A nanobody against the sulfurtransferase FdhD

How does a binder grip a surface that offers mostly hydrocarbon and bare backbone? That was the problem at this site on FdhD, a formate dehydrogenase accessory sulfurtransferase from Vibrionaceae, where a short, greasy strand lay among helices and glycine-bearing loops. Nonpolar side chains reward a close fit, while backbone groups need well-aimed hydrogen bonds.

The target sequence: TFKLIGFINQHQLSGGAVLVTSRASFEMVQKVASAGVEILFAISSATKMAVDLAERLNVTLVGHCRHGRADAYSHSERIVGML

The starting nanobody: QVQLVESGGGLVQAGDSLRLSCAASGRTSSNPFMGWFRQALGKEREFVAVIHWTEPIPYYTDSVKGRFTISRDNAKNTVYLQMNSLKPEDTAVYYCARSPAFYFGPRSSEAFVDYWGQGTQVTVSS

Co-folded model of the target and the binder:
């Protein structure tokens, strides 16, 4: 059973979060930040450009989000204690 | 190209149930989120429910929790919305949506939706 969506609901993230089913791209990080969202979860990985941008735009970027796993690539302080 | 076709809408009385269907056809290259938005007359379209193609944990807007259930049938490429205990405020055009990304949070957002159905009217009279 996949638990990420339940985790998001349980922790009441105030600015919300976006989940993508593909690799997190530079364009997706840009879109997320422009929408005022502080957290991006990717089921798969993230490109280096996406990670670099997320660092600069103060977006928490988390990849490999499945089977109880999650790898924080940037600004992990927002999800401390959630993993 | 992906096409989404809704069916199952109609006129019912408060307390009744309806089941909406959304059949997806066309080329699919990923495992998307699929779900439902609705738009009442004179209002902005709002999020109702979403489910991921391979991760079947659903997510709902607060006003429908406990009354609506989203589900999917992979063999038929179809997503369903079972709507129980319908209220007049549920009256709206219901749109099926498909997207590679989904926003989870206190605001309704269409920013990440890439395909929409034509909509199906649900009218709940008192």
């Amino acid at each position: 059973t996949f638990k990420l969506i339940g985790f998001i609901n349980q922790h009441q993230l105030s600015g919300g979060a976006v989940l993508v089913t593909s690799r997190a791209s530079f364009e997706m990080v840009q879109k997320v930040a422009s929408a005022g969202v502080e957290i991006l979860f990717a089921i798969s990985s993230a490109t280096k450009m996406a990670v670099d941008l997320a660092e600069r735009l103060n977006v928490t970027l988390v990849g490999h989000c499945r089977h109880g796993r999650a790898d924080a690539y940037s600004h992990s302080e927002r999800i401390v204690g959630m993993l | 190209q992906v096409q989404l076709v809704e069916s199952g809408g109609g006129l019912v009385q408060a307390g009744d149930s309806l089941r909406l269907s959304c059949a997806a056809s066309g080329r699919t290259s990923s495992n998307p989120f699929m779900g439902w938005f609705r738009q009442a007359l004179g209002k902005e379209r709002e999020f109702v429910a979403v489910i991921h193609w391979t991760e079947p944990i659903p997510y709902y807007t607060d006003s429908v929790k406990g009354r609506f259930t989203i589900s999917r049938d992979n063999a038929k490429n179809t997503v369903y919305l079972q709507m129980n205990s319908l209220k007049p405020e549920d009256t709206a055009v219901y749109y099926c949506a498909r997207s590679p990304a989904f926003y989870f949070g206190p605001r309704s957002s269409e920013a990440f939706v890439d395909y929409w159905g034509q909509g199906t009217q649900v009218t709940v009279s008192s």

Every complex here was modeled and every outcome predicted, with nothing measured. Residues are numbered sequentially along each chain, without an antibody numbering scheme. All mutations were in the binder, and each design was built on and compared with the best so far, the reference, initially the starting nanobody.

Design 1 combined Y59H, F104G and G105L. In CDR2, Tyr59 had packed against target Ile5 and Asn9. In CDR3, Phe104 had covered target Ile5, Ile8 and Leu19 and bonded backbone to backbone with Ala17, while Gly105 grazed Gly16. In this binder, the mutations sharply reduced predicted binding. No reliable pose emerged. Stripping the side chain from position 104 plausibly left a hydrophobic patch uncovered, though either companion could have contributed.

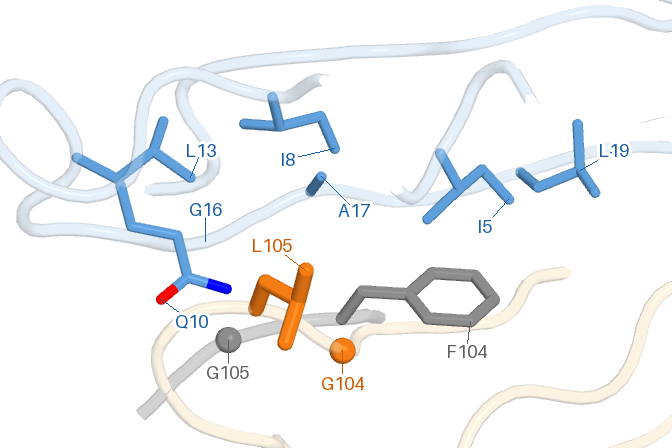
F104G and G105L near target Ile5, Ile8, Gly16 and Leu19, with old side chains gray, new ones orange and target residues blue. Here and below, any dashes link polar atoms that lie close in one sampled model; only those that persist from model to model count as bonds in the text.

Design 2 introduced F102D and Y103K in CDR3. Phe102 had shared a backbone hydrogen bond with target Leu19. Tyr103 had hydrogen-bonded to the backbone of target Gly15 and rested on Gly16, Val18 and Val37. Carrying both mutations, the binder was predicted to interact far more weakly than the reference. The model could not place it confidently, perhaps because charged groups are costly to bury against a nonpolar strand.

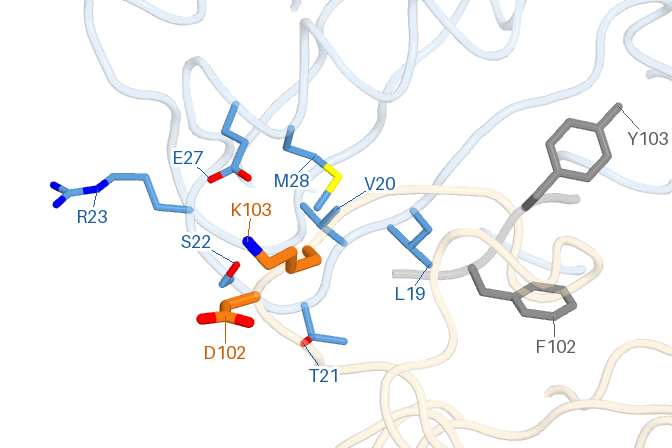
Y103K and F102D, laid onto the earlier pose, near target Leu19, Val20, Thr21 and Met28.

Design 3 made three CDR3 mutations, A101Y, F104V and A111K. Ala101 had touched target Val20 and Met28, Phe104 had covered the Ile5 and Ile8 patch, and Ala111 had brushed Lys31. The predicted outcome, against the reference, was a gain, and all three were carried forward. Tyr101 extended its packing to target Val18 and Lys31. Val104 gave up Leu19 but kept both isoleucines and the Ala17 bond, and Lys111 formed a hydrogen bond involving backbone with target Lys31. Elsewhere, binder Phe102 reached Ile5 and Arg107 bonded to the backbones of Ser14 and Ala35, while Pro100 lost its bonds to Thr21. A better-filled interface may explain the gain, but no mutation earned sole credit.

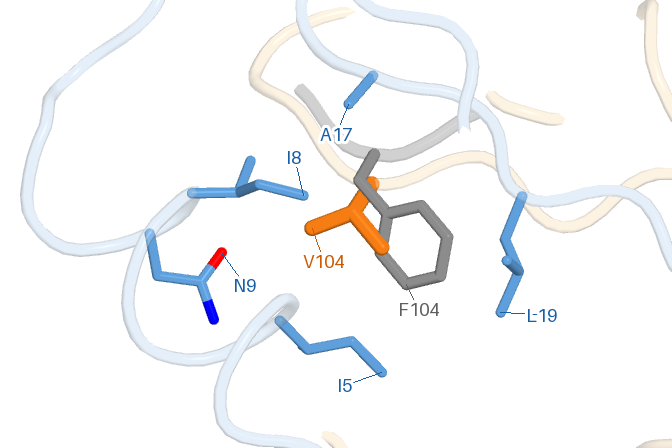
F104V beside target Ile5, Ile8, Ala17 and Leu19.

Design 4 tried F33W, Y59L and K111E. Phe33, in CDR1, had lain on target Leu19, Val20 and Thr21. Tyr59 had packed on Ile5 and hydrogen-bonded to Asn9, and Lys111 had bonded to Lys31. Against the reference, this variant lost on predicted affinity. Trp33 no longer packed on Val20, Leu59 only skimmed target Thr1 and Phe2, and Glu111 merely brushed Ala35. A glutamate near the target's Lys31 might look attractive, yet no salt bridge appeared. Binder Arg107 also lost Ser14, suggesting a general loosening.

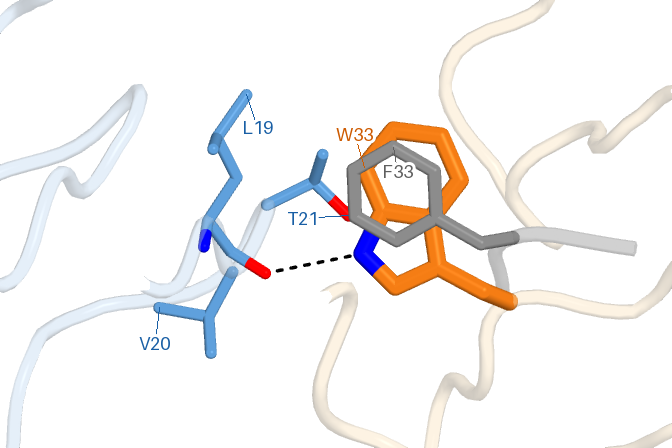
F33W beside target Leu19, Val20 and Thr21.

Design 5 paired F102H with P106R. Phe102 had packed on target Ile5 besides bonding to Leu19, and Pro106, in CDR3, had sat on Ser14. With these mutations, engagement with the target was expected to be impaired. His102 kept the backbone bond but lost Ile5, and Arg106 only grazed target Gln12 and Leu13. Either lost contact could have mattered, as could the loss of proline's rigidity.

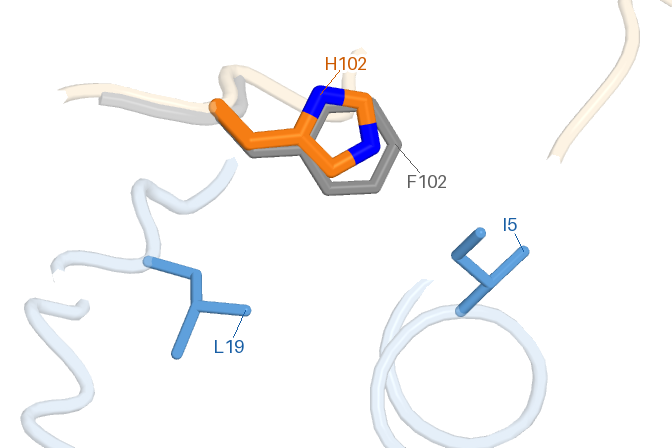
F102H beside target Ile5 and Leu19.

Design 6 carried R107N and F112Y in CDR3. Arg107 had bonded to the backbones of target Ser14 and Ala35 and packed on Gly15. Phe112 had nestled among target Val18, Lys31, Val32, Ala35 and Val37. In this binder, the pair reduced predicted binding. Both new residues made only glancing contact, and binder Lys111 lost its bond to Lys31. Asparagine was probably too short to bridge the two backbone sites, and tyrosine's hydroxyl may have suited the nonpolar patch poorly.

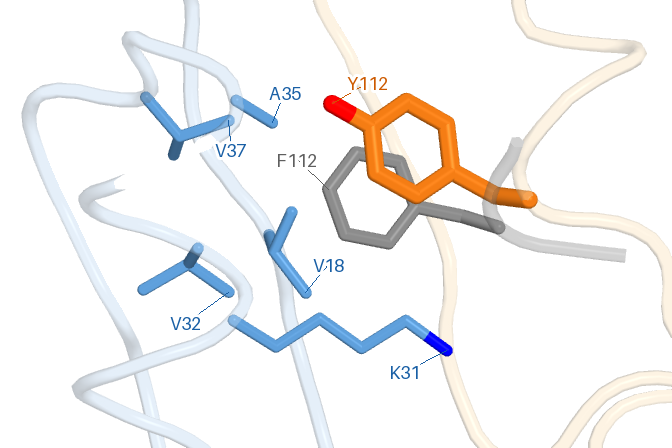
F112Y beside target Val18, Lys31, Val32, Ala35 and Val37.

Design 7 combined Y103S and R107P. Tyr103 and Arg107 had both touched target Gly15 and hydrogen-bonded to backbone in that loop. Carrying these mutations, the binder formed a far weaker predicted interaction than the reference. No trustworthy pose remained. Serine lacks tyrosine's ring and reach, and proline cannot donate a hydrogen bond, so the loop probably lost both holds.

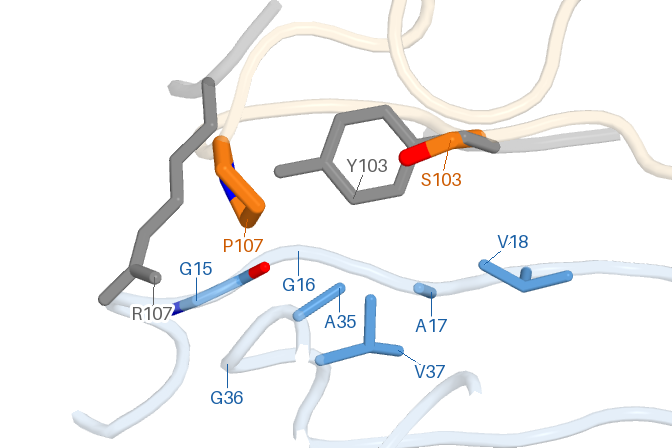
Y103S and R107P beside target Gly15, Gly16, Val18, Ala35 and Val37.

Design 8 joined S29D to F102H. Ser29, in CDR1, had made no lasting target contact, while Phe102 had touched target Ile5 and bonded to Leu19. The computed outcome relative to the reference was a gain, and both mutations were kept. Asp29 stayed clear of the target, His102 retained only the backbone bond, and binder Asn31 lost its bond to Thr21. These contacts did not explain the improvement. They did suggest that phenylalanine was dispensable at 102, shifting suspicion in design 5 toward P106R.

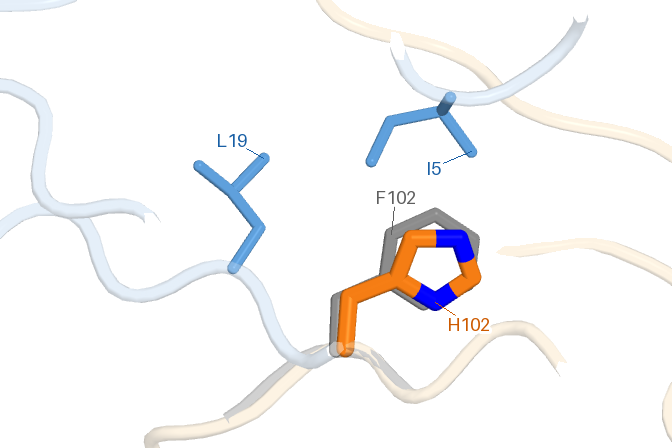
F102H with target Ile5 and Leu19.

Design 9 tested P100V and P106R in CDR3. Pro100 had lightly touched target Leu19 and Val20, and Pro106 had packed on Leu13 and Ser14. Against the reference, the variant lost heavily on predicted affinity. Val100 added a faint contact with target Met28, but Arg106 found no steady partner. A long, flexible cation seemed a poor substitute for a compact ring seated on this target loop.

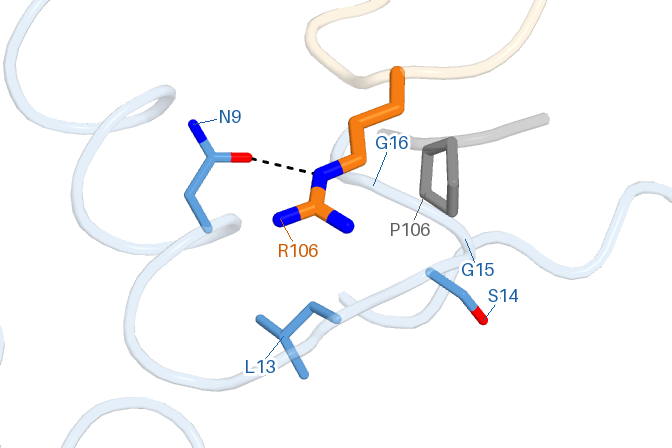
P106R near target Leu13, Ser14 and Gly15.

Design 10 combined P58I with P100V. Pro58, in CDR2, had no persistent target contact, and Pro100 had skimmed target Leu19 and Val20. With these mutations, predicted engagement was enhanced, and this became the reference. Ile58 stayed off the target and Val100 again brushed Met28, while binder Tyr59 lost Ile5 and Pro106 lost Leu13. The contacts offered no clear reason for the gain. Since valine was tolerated here, P106R looked the likelier cause of the loss in design 9.

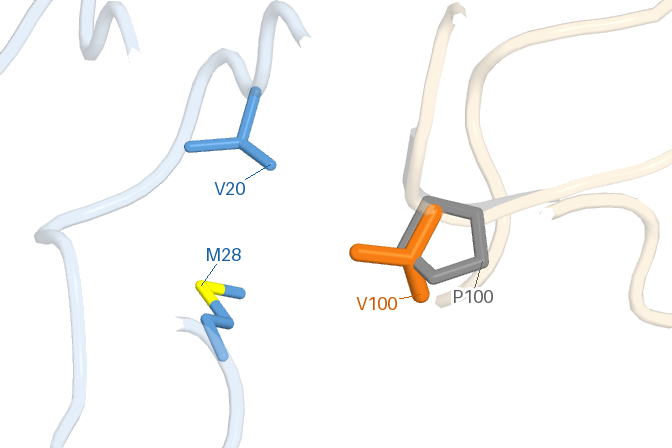
P100V beside target Val20 and Met28.

Design 11 introduced I57V and Y103S. Ile57, in CDR2, had only grazed target Leu19, Thr21 and Ile43, whereas Tyr103 had bonded to Gly15 and packed on Gly16, Val18 and Val37. In this binder, the mutations greatly reduced predicted binding. The model found no dependable pose. With Arg107 intact and the companion mutation mild, losing the tyrosine was the likelier cause.

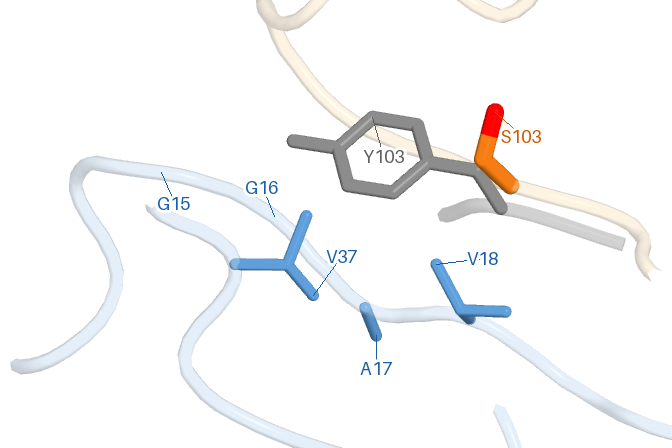
Y103S beside target Gly15, Gly16, Val18 and Val37.

Design 12 carried Y59V and Y101F. Tyr59 had by now settled on target Phe2, and Tyr101 had packed on Val18, Val20, Met28 and Lys31. The modeled interaction was much weaker than that of the reference. Phe101 kept those partners and added target Leu40, but Val59 lost steady contact and binder Lys111 lost its bond to Lys31. Valine may have been too short to reach Phe2, although the missing hydroxyl at 101 could also have mattered.

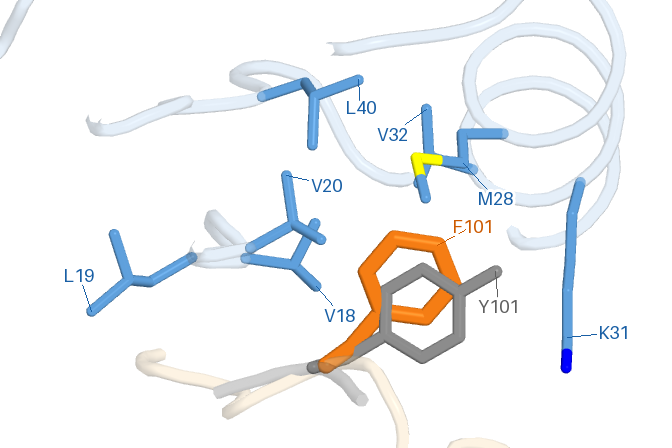
Y101F among target Val18, Val20, Met28, Lys31 and Leu40.

Design 13 paired F33H with P106S. Phe33 had rested on target Leu19 and Thr21, and Pro106 on Ser14. The predicted outcome, set against the reference, was a large loss. The binder could not be positioned with confidence. Histidine offers leucine a less greasy face, and serine may have let CDR3 loosen, but the two effects were inseparable.

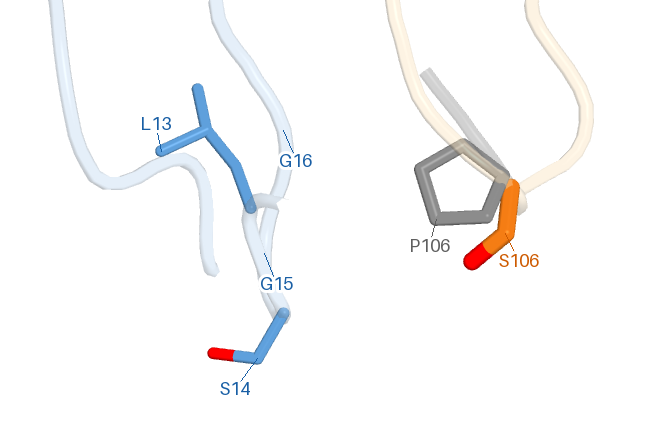
P106S near target Leu13, Ser14, Gly15 and Gly16.

Design 14 combined F33M, I58V and Y103F. Phe33 had covered target Leu19 and Thr21, Ile58 had no steady partner, and Tyr103 had bonded to Gly15 while packing on Val18 and Val37. Against the reference, this variant lost badly on computed affinity. No convincing pose was found. Phenylalanine keeps the ring but lacks the hydroxyl, so the Gly15 bond may have been important, though losing the ring at 33 was another possible cause.

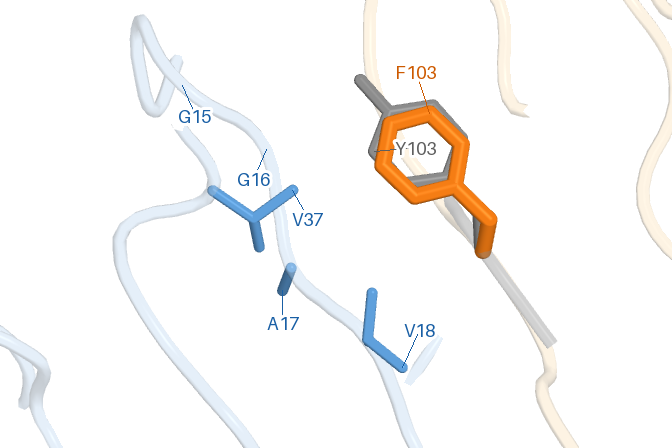
Y103F beside target Gly15, Gly16, Val18 and Val37.

Design 15 tried Y59A and G105S. Tyr59 had leaned on target Phe2, and Gly105 had lain just within reach of Ile8 and Gly16. With these mutations, engagement was expected to be severely impaired. The pose became uncertain. Alanine removed an aromatic contact, and even serine may have been too much where glycine allowed a close approach or an unusual backbone turn.

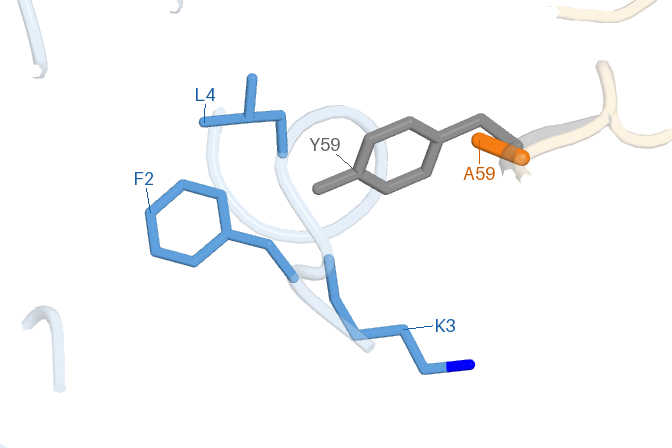
Y59A, laid onto the earlier pose, near target Phe2, Lys3 and Leu4.

Design 16 introduced Y59K and G105K, where Tyr59 had packed on target Phe2 and Gly105 had grazed Ile8 and Gly16. In this binder, the lysines cut predicted binding steeply. Again the model settled on no pose. Charge beside nonpolar residues could explain this, as could crowding at 105. Because Gly105 had only ever changed together with Tyr59, its own role stayed unresolved.

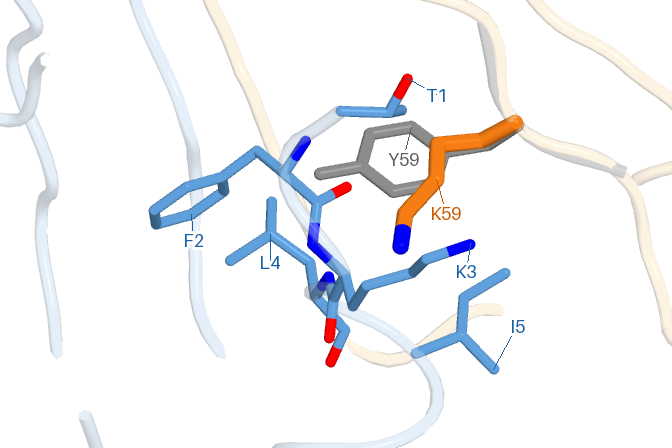
Y59K, laid onto the earlier pose, near target Thr1, Phe2, Lys3 and Ile5.

Design 17 combined Y59F and Y103D. Tyr59 had touched target Phe2, and Tyr103 had spanned Gly15, Gly16, Val18 and Val37. Carrying both mutations, the binder was predicted to interact far more weakly than the reference. No credible pose survived. Y59F preserved a ring, so the likelier culprit was aspartate, a short, charged residue placed against valines.

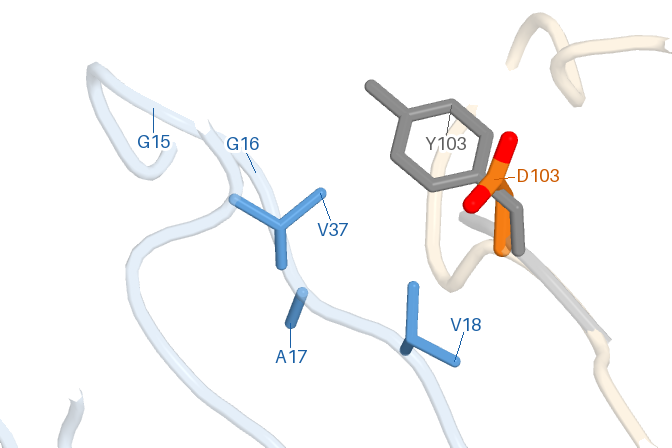
Y103D beside target Gly15, Gly16, Val18 and Val37.

The best overall was design 10, which carried S29D, P58I, P100V, A101Y, F102H, F104V and A111K. It was predicted to bind far better than the starting nanobody, with a confidently modeled interface.

Its sequence: QVQLVESGGGLVQAGDSLRLSCAASGRTDSNPFMGWFRQALGKEREFVAVIHWTEPIIYYTDSVKGRFTISRDNAKNTVYLQMNSLKPEDTAVYYCARSVYHYVGPRSSEKFVDYWGQGTQVTVSS

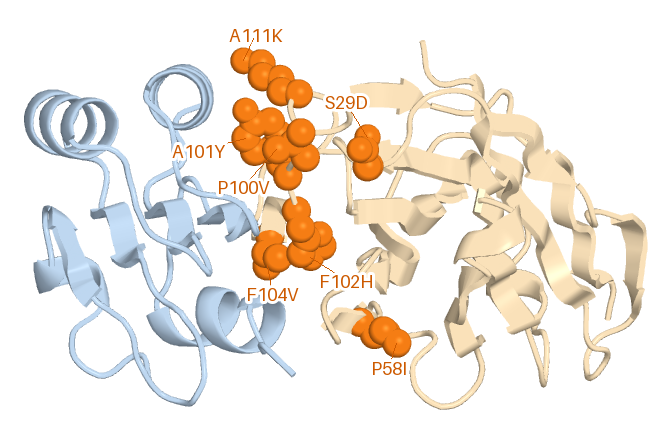
The whole final complex, target pale blue and binder pale orange, with side chains that differ from the start as orange spheres.

What, then, did this target want? The predictions favored a CDR3 laid along its strand, with binder positions 102 and 104 bonding backbone to backbone with Leu19 and Ala17. Histidine served at 102, and valine at 104 sufficed to cover target Leu4, Ile5 and Ile8. Binder Tyr101 and Phe112 supplied rings for the surface around Val18 and Lys31, with Lys111 bonding alongside. Tyr103 offered both a ring for the valines and a hydroxyl for target Gly15, while Arg107 had the length to reach the backbones of Ser14 and Ala35.

Around that core, the predictions favored binder Phe33 over Leu19, Tyr59 against Phe2, Pro106 on Ser14 and glycine at 105. Binder His52 added a hydrogen bond to Thr21, and Glu55 a salt bridge to Arg66, though neither was varied. The predictions disfavored every replacement tried for Tyr103, along with charge against the nonpolar patches, arginine at 106 and shorter side chains at 107. Since mutations always came in groups, each preference remained an inference.